Mutations in a minibinder against RelE

The target is the addiction module toxin RelE, from Gammaproteobacteria.

Target sequence: MANITQILQTPTFKKAVKKLHKNQKTDLDNAIKELMKEPLLGEQKKGDLSFLRVHKFKMVKQLTLLGYSYEDGTVTLELMALGSHENFYRDVKNIF

Starting binder sequence: SYVVDQLDELFGELDRAFPEATSVGELKRKEKTYYKKADALYKMGMADPNMSDGTKELVEFMFEDFKEYVDYLSKLQKEKIRKANQ

The two are predicted to dock like this:
């Protein structure tokens, strides 16, 4: 098992979570638990985006993207963006 | 960036357009149409001398993911069409 002991959330991620209903939050919690066990699951991006990994999962039957950062061998998982394809990349662009 | 905004809008079009298809032929035409639209935006981004390297990398990532999402939505809708014809 990975030894994740710290989870951080950006303001963008917190805003997205506030909009979720209870059943959506349950699916998100399960996705986060999966990442805590295997933080390298998300596809790492290249170049200036290499801080970003993207994990795809279903949240109440909707394919959803979770953007996060994780450095292998560390204890911290930073949750950065959450959403469907339509809005996710706009949120990622704003992180720059 | 105009290219990032247009690609993002194009993602939203996919969610509305693919569920409307009622035949495999219509799906194949939609696949070609959206691949061409995304490819044109990708090429516009790569050719833009004023776009930062970070934004170009984001556009490249979006283009790759867009193609994957078209295929995903098309496969989902093909199954719905198959079931509707049983």
């Amino acid at each position: 098992m990975a030894n994740i002991t710290q989870i951080l959330q950006t303001p963008t991620f917190k805003k997205a979570v506030k909009k979720l209903h209870k059943n959506q939050k349950t699916d998100l919690d399960n996705a986060i638990k999966e990442l805590m066990k295997e933080p390298l699951l998300g596809e790492q991006k290249k170049g200036d985006l290499s801080f970003l990994r993207v994990h795809k999962f279903k949240m109440v039957k909707q394919l959803t993207l979770l953007g996060y950062s994780y450095e292998d061998g560390t204890v911290t998982l930073e949750l950065m963006a959450l959403g469907s394809h339509e809005n996710f990349y706009r949120d990622v662009k704003n992180i720059f | 960036s105009y290219v990032v905004d247009q690609l993002d809008e194009l993602f939203g079009e996919l969610d509305r357009a693919f569920p409307e298809a009622t035949s495999v032929g219509e799906l194949k035409r939609k696949e070609k149409t959206y691949y061409k639209k995304a490819d044109a935006l990708y090429k516009m981004g790569m050719a833009d001398p004023n776009m930062s390297d970070g934004t170009k990398e984001l556009v490249e990532f979006m283009f790759e993911d867009f193609k994957e999402y078209v295929d995903y939505l098309s496969k989902l809708q093909k199954e719905k069409i198959r079931k509707a014809n049983q």

Every structure and binding outcome here is a computed prediction, and none comes from an experiment.

1. Problem: Does predicted binding survive F11N, in helix 1 of the binder, intact? Solution: No, it weakens relative to the starting design, our first baseline. Phe11 rests against the target's His85 and Tyr89, and with asparagine there the binder cannot be placed reliably. A small polar amide is probably a poor substitute for a phenyl ring beside those aromatic side chains, and Phe11 stays.

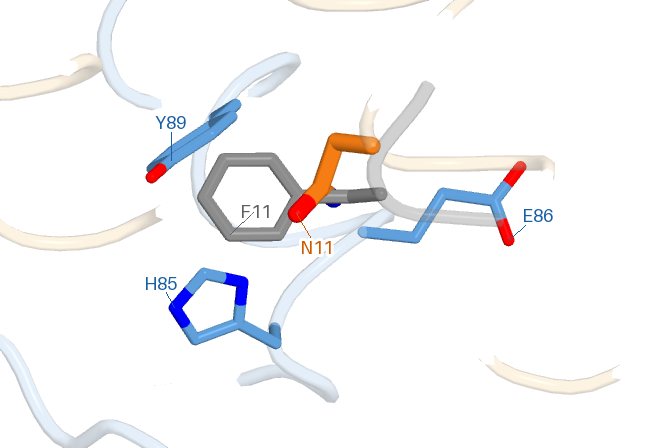
F11N beside the target's His85, Glu86 and Tyr89, with the old side chain in gray, the new one in orange and target residues in blue. Dashes in these pictures mark polar contacts in a single prediction; only those that persist from model to model count as bonds in the text.

2. Problem: Is the M62L variant, altered in helix 3, predicted to be a poorer binder than the baseline? Solution: Yes, a far poorer one. Met62 lies against the target's Tyr89, and the leucine variant has no dependable bound structure. Both side chains are hydrophobic, so shape may be the issue: flexible methionine could fit where branched leucine cannot. Met62 is kept.

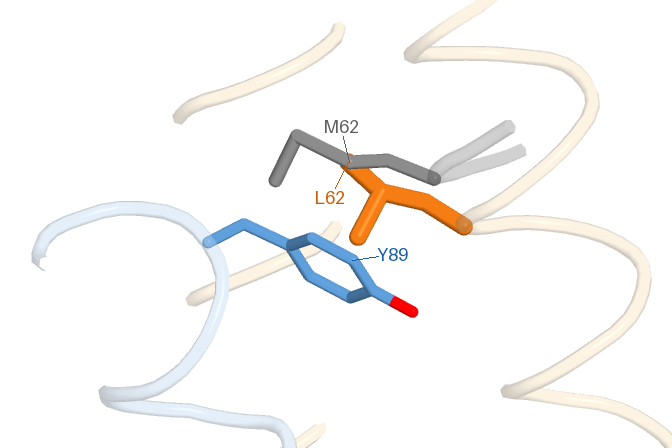
M62L shown with the target's Tyr89.

3. Problem: If the F61Y variant were made, would it lose grip on the target? Solution: No, its grip is expected to stay about the same. In helix 3, Phe61 touches the target's Lys45, Val54 and Tyr89. Tyrosine keeps only Lys45, and the binder's Asp8 stops resting against the target's Arg90. These losses seem to cost little, but the added hydroxyl brings no advantage, so the baseline stands.

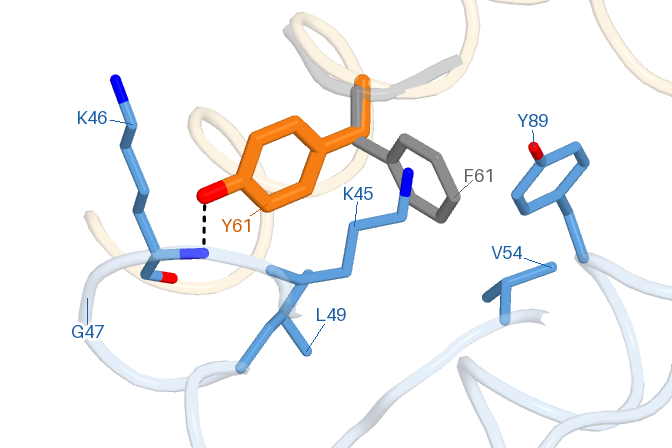
F61Y among target residues including Lys45, Val54 and Tyr89.

4. Problem: State whether L58Q, in helix 3, is favourable or unfavourable for binding. Solution: Unfavourable, according to the prediction. Leu58 sits against the target's Leu49 and Lys93, whereas the glutamine variant's placement is uncertain. A leucine and the hydrocarbon stem of a lysine plausibly prefer a nonpolar neighbour to an amide that must shed water. Leu58 remains.

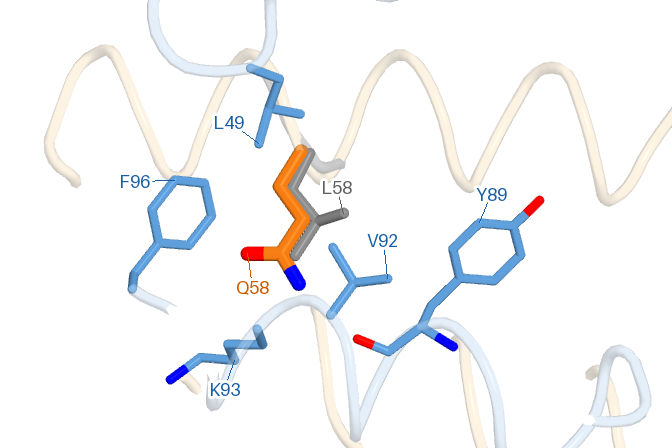
L58Q laid onto the baseline's pose, with the target's Leu49, Tyr89, Val92, Lys93 and Phe96.

5. Problem: Does binding come through F61V intact? Solution: Yes, and it is predicted to improve greatly. Valine keeps phenylalanine's contacts with the target's Lys45 and Tyr89 but gives up Val54. Elsewhere, the binder's Asp8 gains a hydrogen bond to the target's backbone at Asn87, and the binder's Leu58 reaches Tyr89. Since phenylalanine and tyrosine fare alike, a ring may simply be too bulky here, with compact valine letting the partners settle together. F61V enters the baseline.

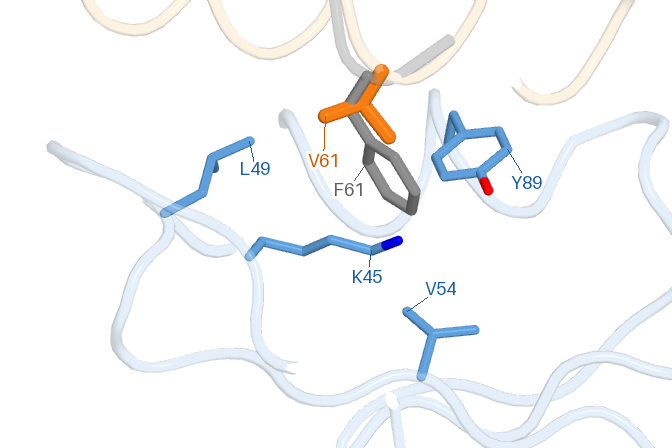
F61V with the target's Lys45, Leu49, Val54 and Tyr89.

6. Problem: Is the D15H variant a poorer binder of the target than the baseline? Solution: Yes, it is computed to be much poorer. Asp15, in helix 1, lies near the target's Glu86, which is also negative, and the histidine variant yields no trustworthy arrangement. Removing a repulsion would ordinarily help, so the contacts do not explain this result. Asp15 is retained.

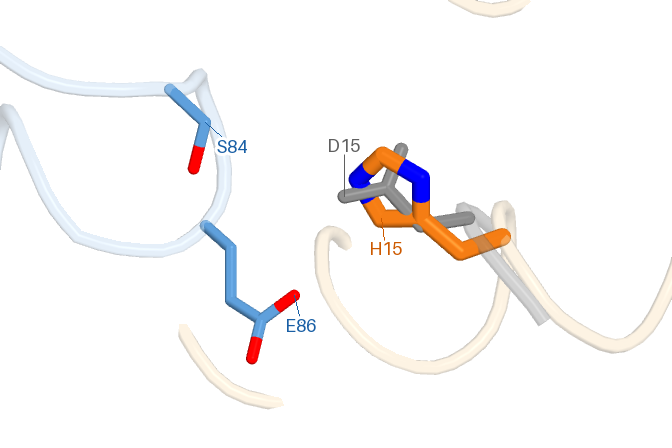
D15H near the target's Ser84 and Glu86.

7. Problem: If a variant carrying both F11V and Y69R were made, would it lose grip? Solution: Yes, its predicted grip loosens sharply. In the baseline, Phe11 of helix 1 meets the target's His85, Glu86 and Tyr89, while Tyr69 of helix 3 meets the target's Leu63 and His85. The variant's own contacts cannot be read with confidence. Losing both rings around His85 is a plausible cause, though this trial cannot divide the blame. Neither mutation is kept.

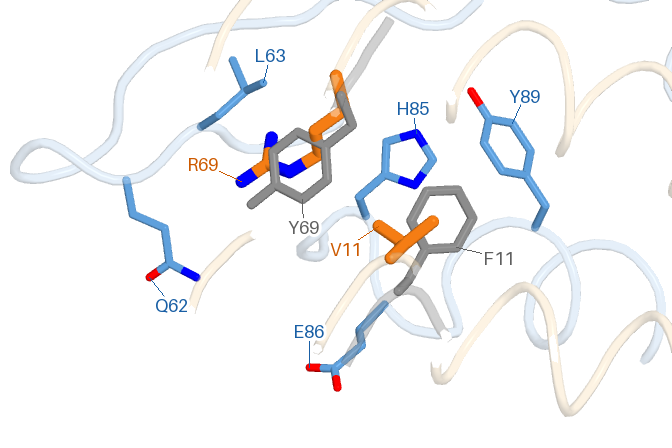
F11V and Y69R with the target's Gln62, Leu63, His85, Glu86 and Tyr89.

8. Problem: State whether D53S and G54I together, both in helix 3, are favourable or unfavourable for binding. Solution: Strongly favourable in the prediction. Asp53 only grazes the target's Asp48, whereas serine forms a hydrogen bond with it. Gly54 offers Asp48 a backbone hydrogen bond, whereas isoleucine lies against the target's loop residues Asp48, Leu49 and Phe96. The binder's Glu57 also gains contact with Asp48 and a hydrogen bond to the Leu49 backbone, and its Leu58 reaches Phe96. Removing an acid near an acid and covering a hydrophobic patch could both help. The mutations join the baseline as a pair.

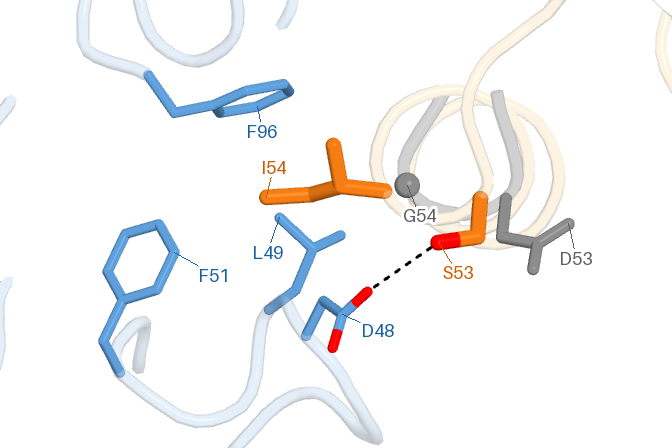
D53S and G54I with the target's Asp48, Leu49, Phe51 and Phe96.

9. Problem: Does binding survive Y69Q intact? Solution: No, modelled binding weakens. Tyr69 spans the target's Leu63 and His85, but glutamine touches only His85. The binder's Tyr72 also loses Leu63, and its Phe11 loses the target's Glu86. The broad ring seems to supply a nonpolar surface that glutamine cannot, so Tyr69 stays.

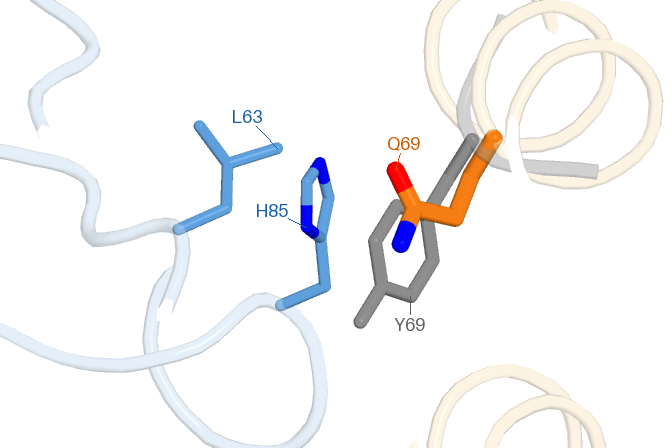
Y69Q beside the target's Leu63 and His85.

10. Problem: Is the D8I variant, altered in helix 1, a poorer binder than the baseline? Solution: No, it is predicted to be a better one. Asp8 rests against the target's Arg90, forms a salt bridge with it and hydrogen bonds to the target's backbone at Asn87. Isoleucine instead nestles against the target's Tyr89, Arg90 and Lys93. The binder's Asp5 gains a salt bridge to Lys93 as its Leu58 loses touch with that residue, and its Asp15 is no longer close to the target's Glu86. Nonpolar contact with a ring and long side-chain stems may be worth more here than aspartate's polar bonds. D8I is carried forward.

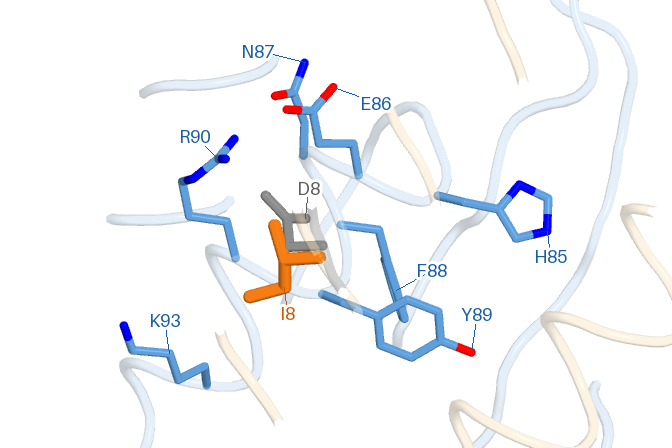
D8I with target residues including Asn87, Tyr89, Arg90 and Lys93.

11. Problem: If the E57T variant were made, would its grip on the target slip? Solution: No, its expected grip is about the same. Glu57, in helix 3, lies along the target's Gly47, Asp48 and Leu49 and hydrogen bonds to that loop's backbone, but brings its charge close to Asp48. Threonine touches the target's Lys46 and Leu49, while the binder's Glu60 gains a salt bridge to Lys46 and its Ile54 a backbone hydrogen bond to Asp48. Gains and losses may cancel, and the baseline is unchanged.

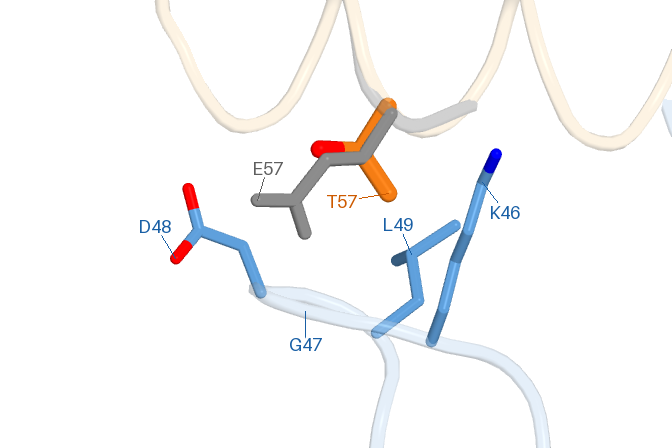
E57T beside the target's Lys46, Gly47, Asp48 and Leu49.

12. Problem: State whether S53A combined with E57Q is favourable or unfavourable for binding. Solution: Neither; the pair looks neutral in the prediction. Alanine loses serine's hydrogen bond to the target's Asp48 and only brushes it. Glutamine touches the target's Lys46 and Leu49, shedding both glutamate's hydrogen bonds to the backbone and its charge repulsion. The serine bond appears dispensable here, although one mutation could be compensating for the other. Neither is adopted.

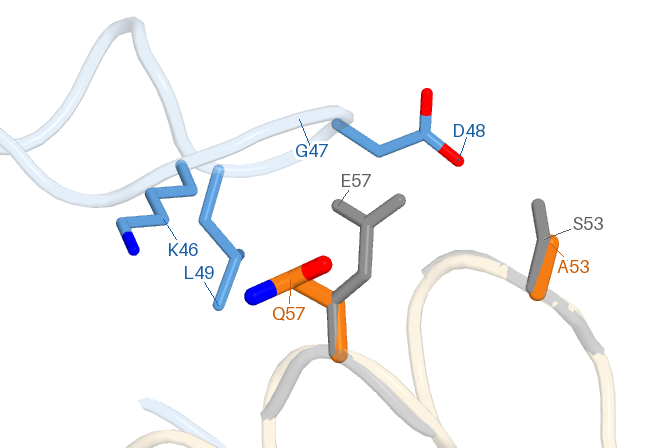
S53A and E57Q with the target's Lys46, Gly47, Asp48 and Leu49.

13. Problem: Is binding left intact by D65L, in helix 3? Solution: No, it is predicted to weaken severely. Asp65 makes a salt bridge with the target's Lys56 and hydrogen bonds with the target's His85 and Tyr89, also leaning on the latter. Leucine's side chain can make none of these polar bonds, which probably explains why no convincing complex emerges. Asp65 is kept.

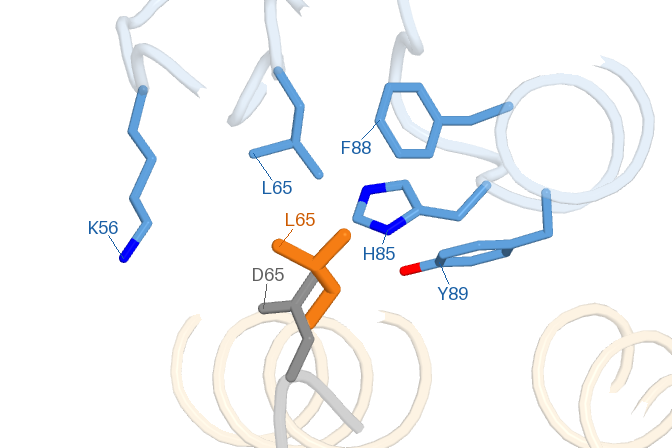
D65L among the target's Lys56, Leu65, His85, Phe88 and Tyr89.

14. Problem: Does the D5E variant bind more poorly than the baseline? Solution: No, it is computed to be roughly equivalent. Asp5, in helix 1, forms a salt bridge with the target's Lys93. The longer glutamate keeps that bridge and also lies against the lysine, as does the binder's Leu58 once more. Either acid seems to serve, and Asp5 stays.

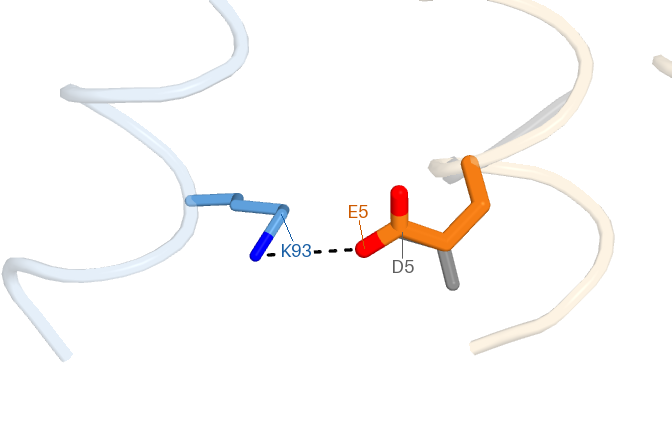
D5E next to the target's Lys93.

15. Problem: Would the E57W variant, if made, lose grip on the target? Solution: No, its modelled grip is much the same. Tryptophan lies against the target's Lys46, Gly47 and Asp48 without glutamate's hydrogen bonds. The binder's Ile54 gains a backbone hydrogen bond to Asp48, and its Leu58 and Val61 reach the target's Lys93 and Leu49, respectively. Alongside threonine and glutamine, this suggests a position tolerant of varied size and charge. Glu57 remains.

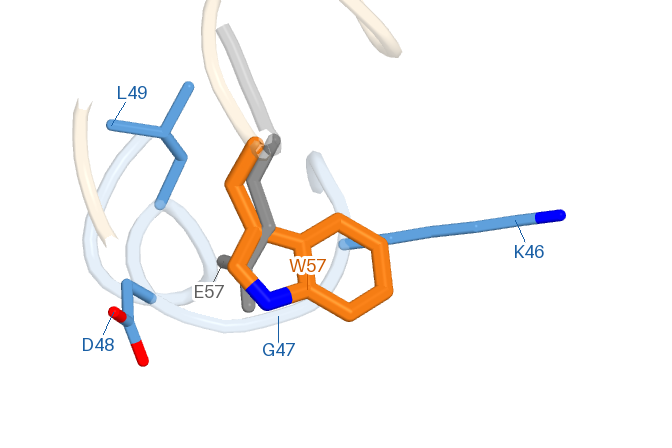
E57W alongside the target's Lys46, Gly47, Asp48 and Leu49.

16. Problem: State whether G12K, in helix 1, is favourable or unfavourable for binding. Solution: Neither; the predicted effect is about neutral. Gly12 scarcely reaches the target's Glu86. Lysine rests against it, though without a salt bridge, and the binder's Ile8 loses contact with the target's Lys93. The exchange seems to be an even one, and the mutation is not kept.

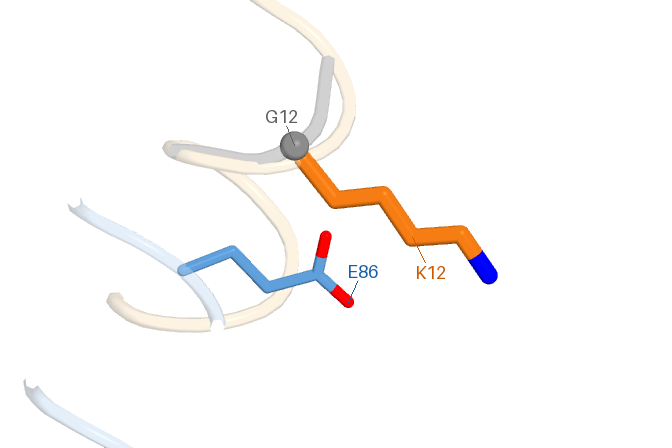
G12K near the target's Glu86.

The best design overall is the baseline from trial 10, carrying D8I, D53S, G54I and F61V. It is predicted to bind far better than the start, and its interface is modelled with confidence.

Final binder sequence: SYVVDQLIELFGELDRAFPEATSVGELKRKEKTYYKKADALYKMGMADPNMSSITKELVEVMFEDFKEYVDYLSKLQKEKIRKANQ

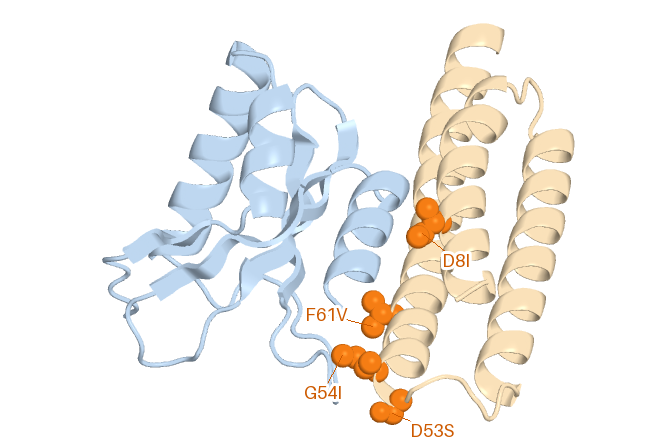
The whole final complex, with the target in pale blue, the binder in pale orange and the side chains that differ from the start as orange spheres.

What, then, does this target want from a binder? The predictions favour a largely nonpolar surround for the target's His85 and Tyr89, supplied by the binder's Ile8, Phe11, Leu58, Met62 and Tyr69, with its Tyr69 and Tyr72 also covering the target's Leu63. Within that surface they favour an acid, Asp65, bonded to the target's Lys56, His85 and Tyr89. Facing the target's loops, they prefer compact valine to an aromatic ring at binder position 61, and the binder's Ser53 with Ile54, a pair tested together, against the target's Asp48, Leu49 and Phe96.

Binder position 57 looks permissive, position 5 accepts either acid, and position 12 takes lysine as readily as glycine. The predictions argue against giving up the binder's rings at 11 and 69, putting a polar amide at 58, or placing leucine at 62 or 65. They also disfavour histidine in place of the binder's Asp15, even though that aspartate makes no evident bond to the target.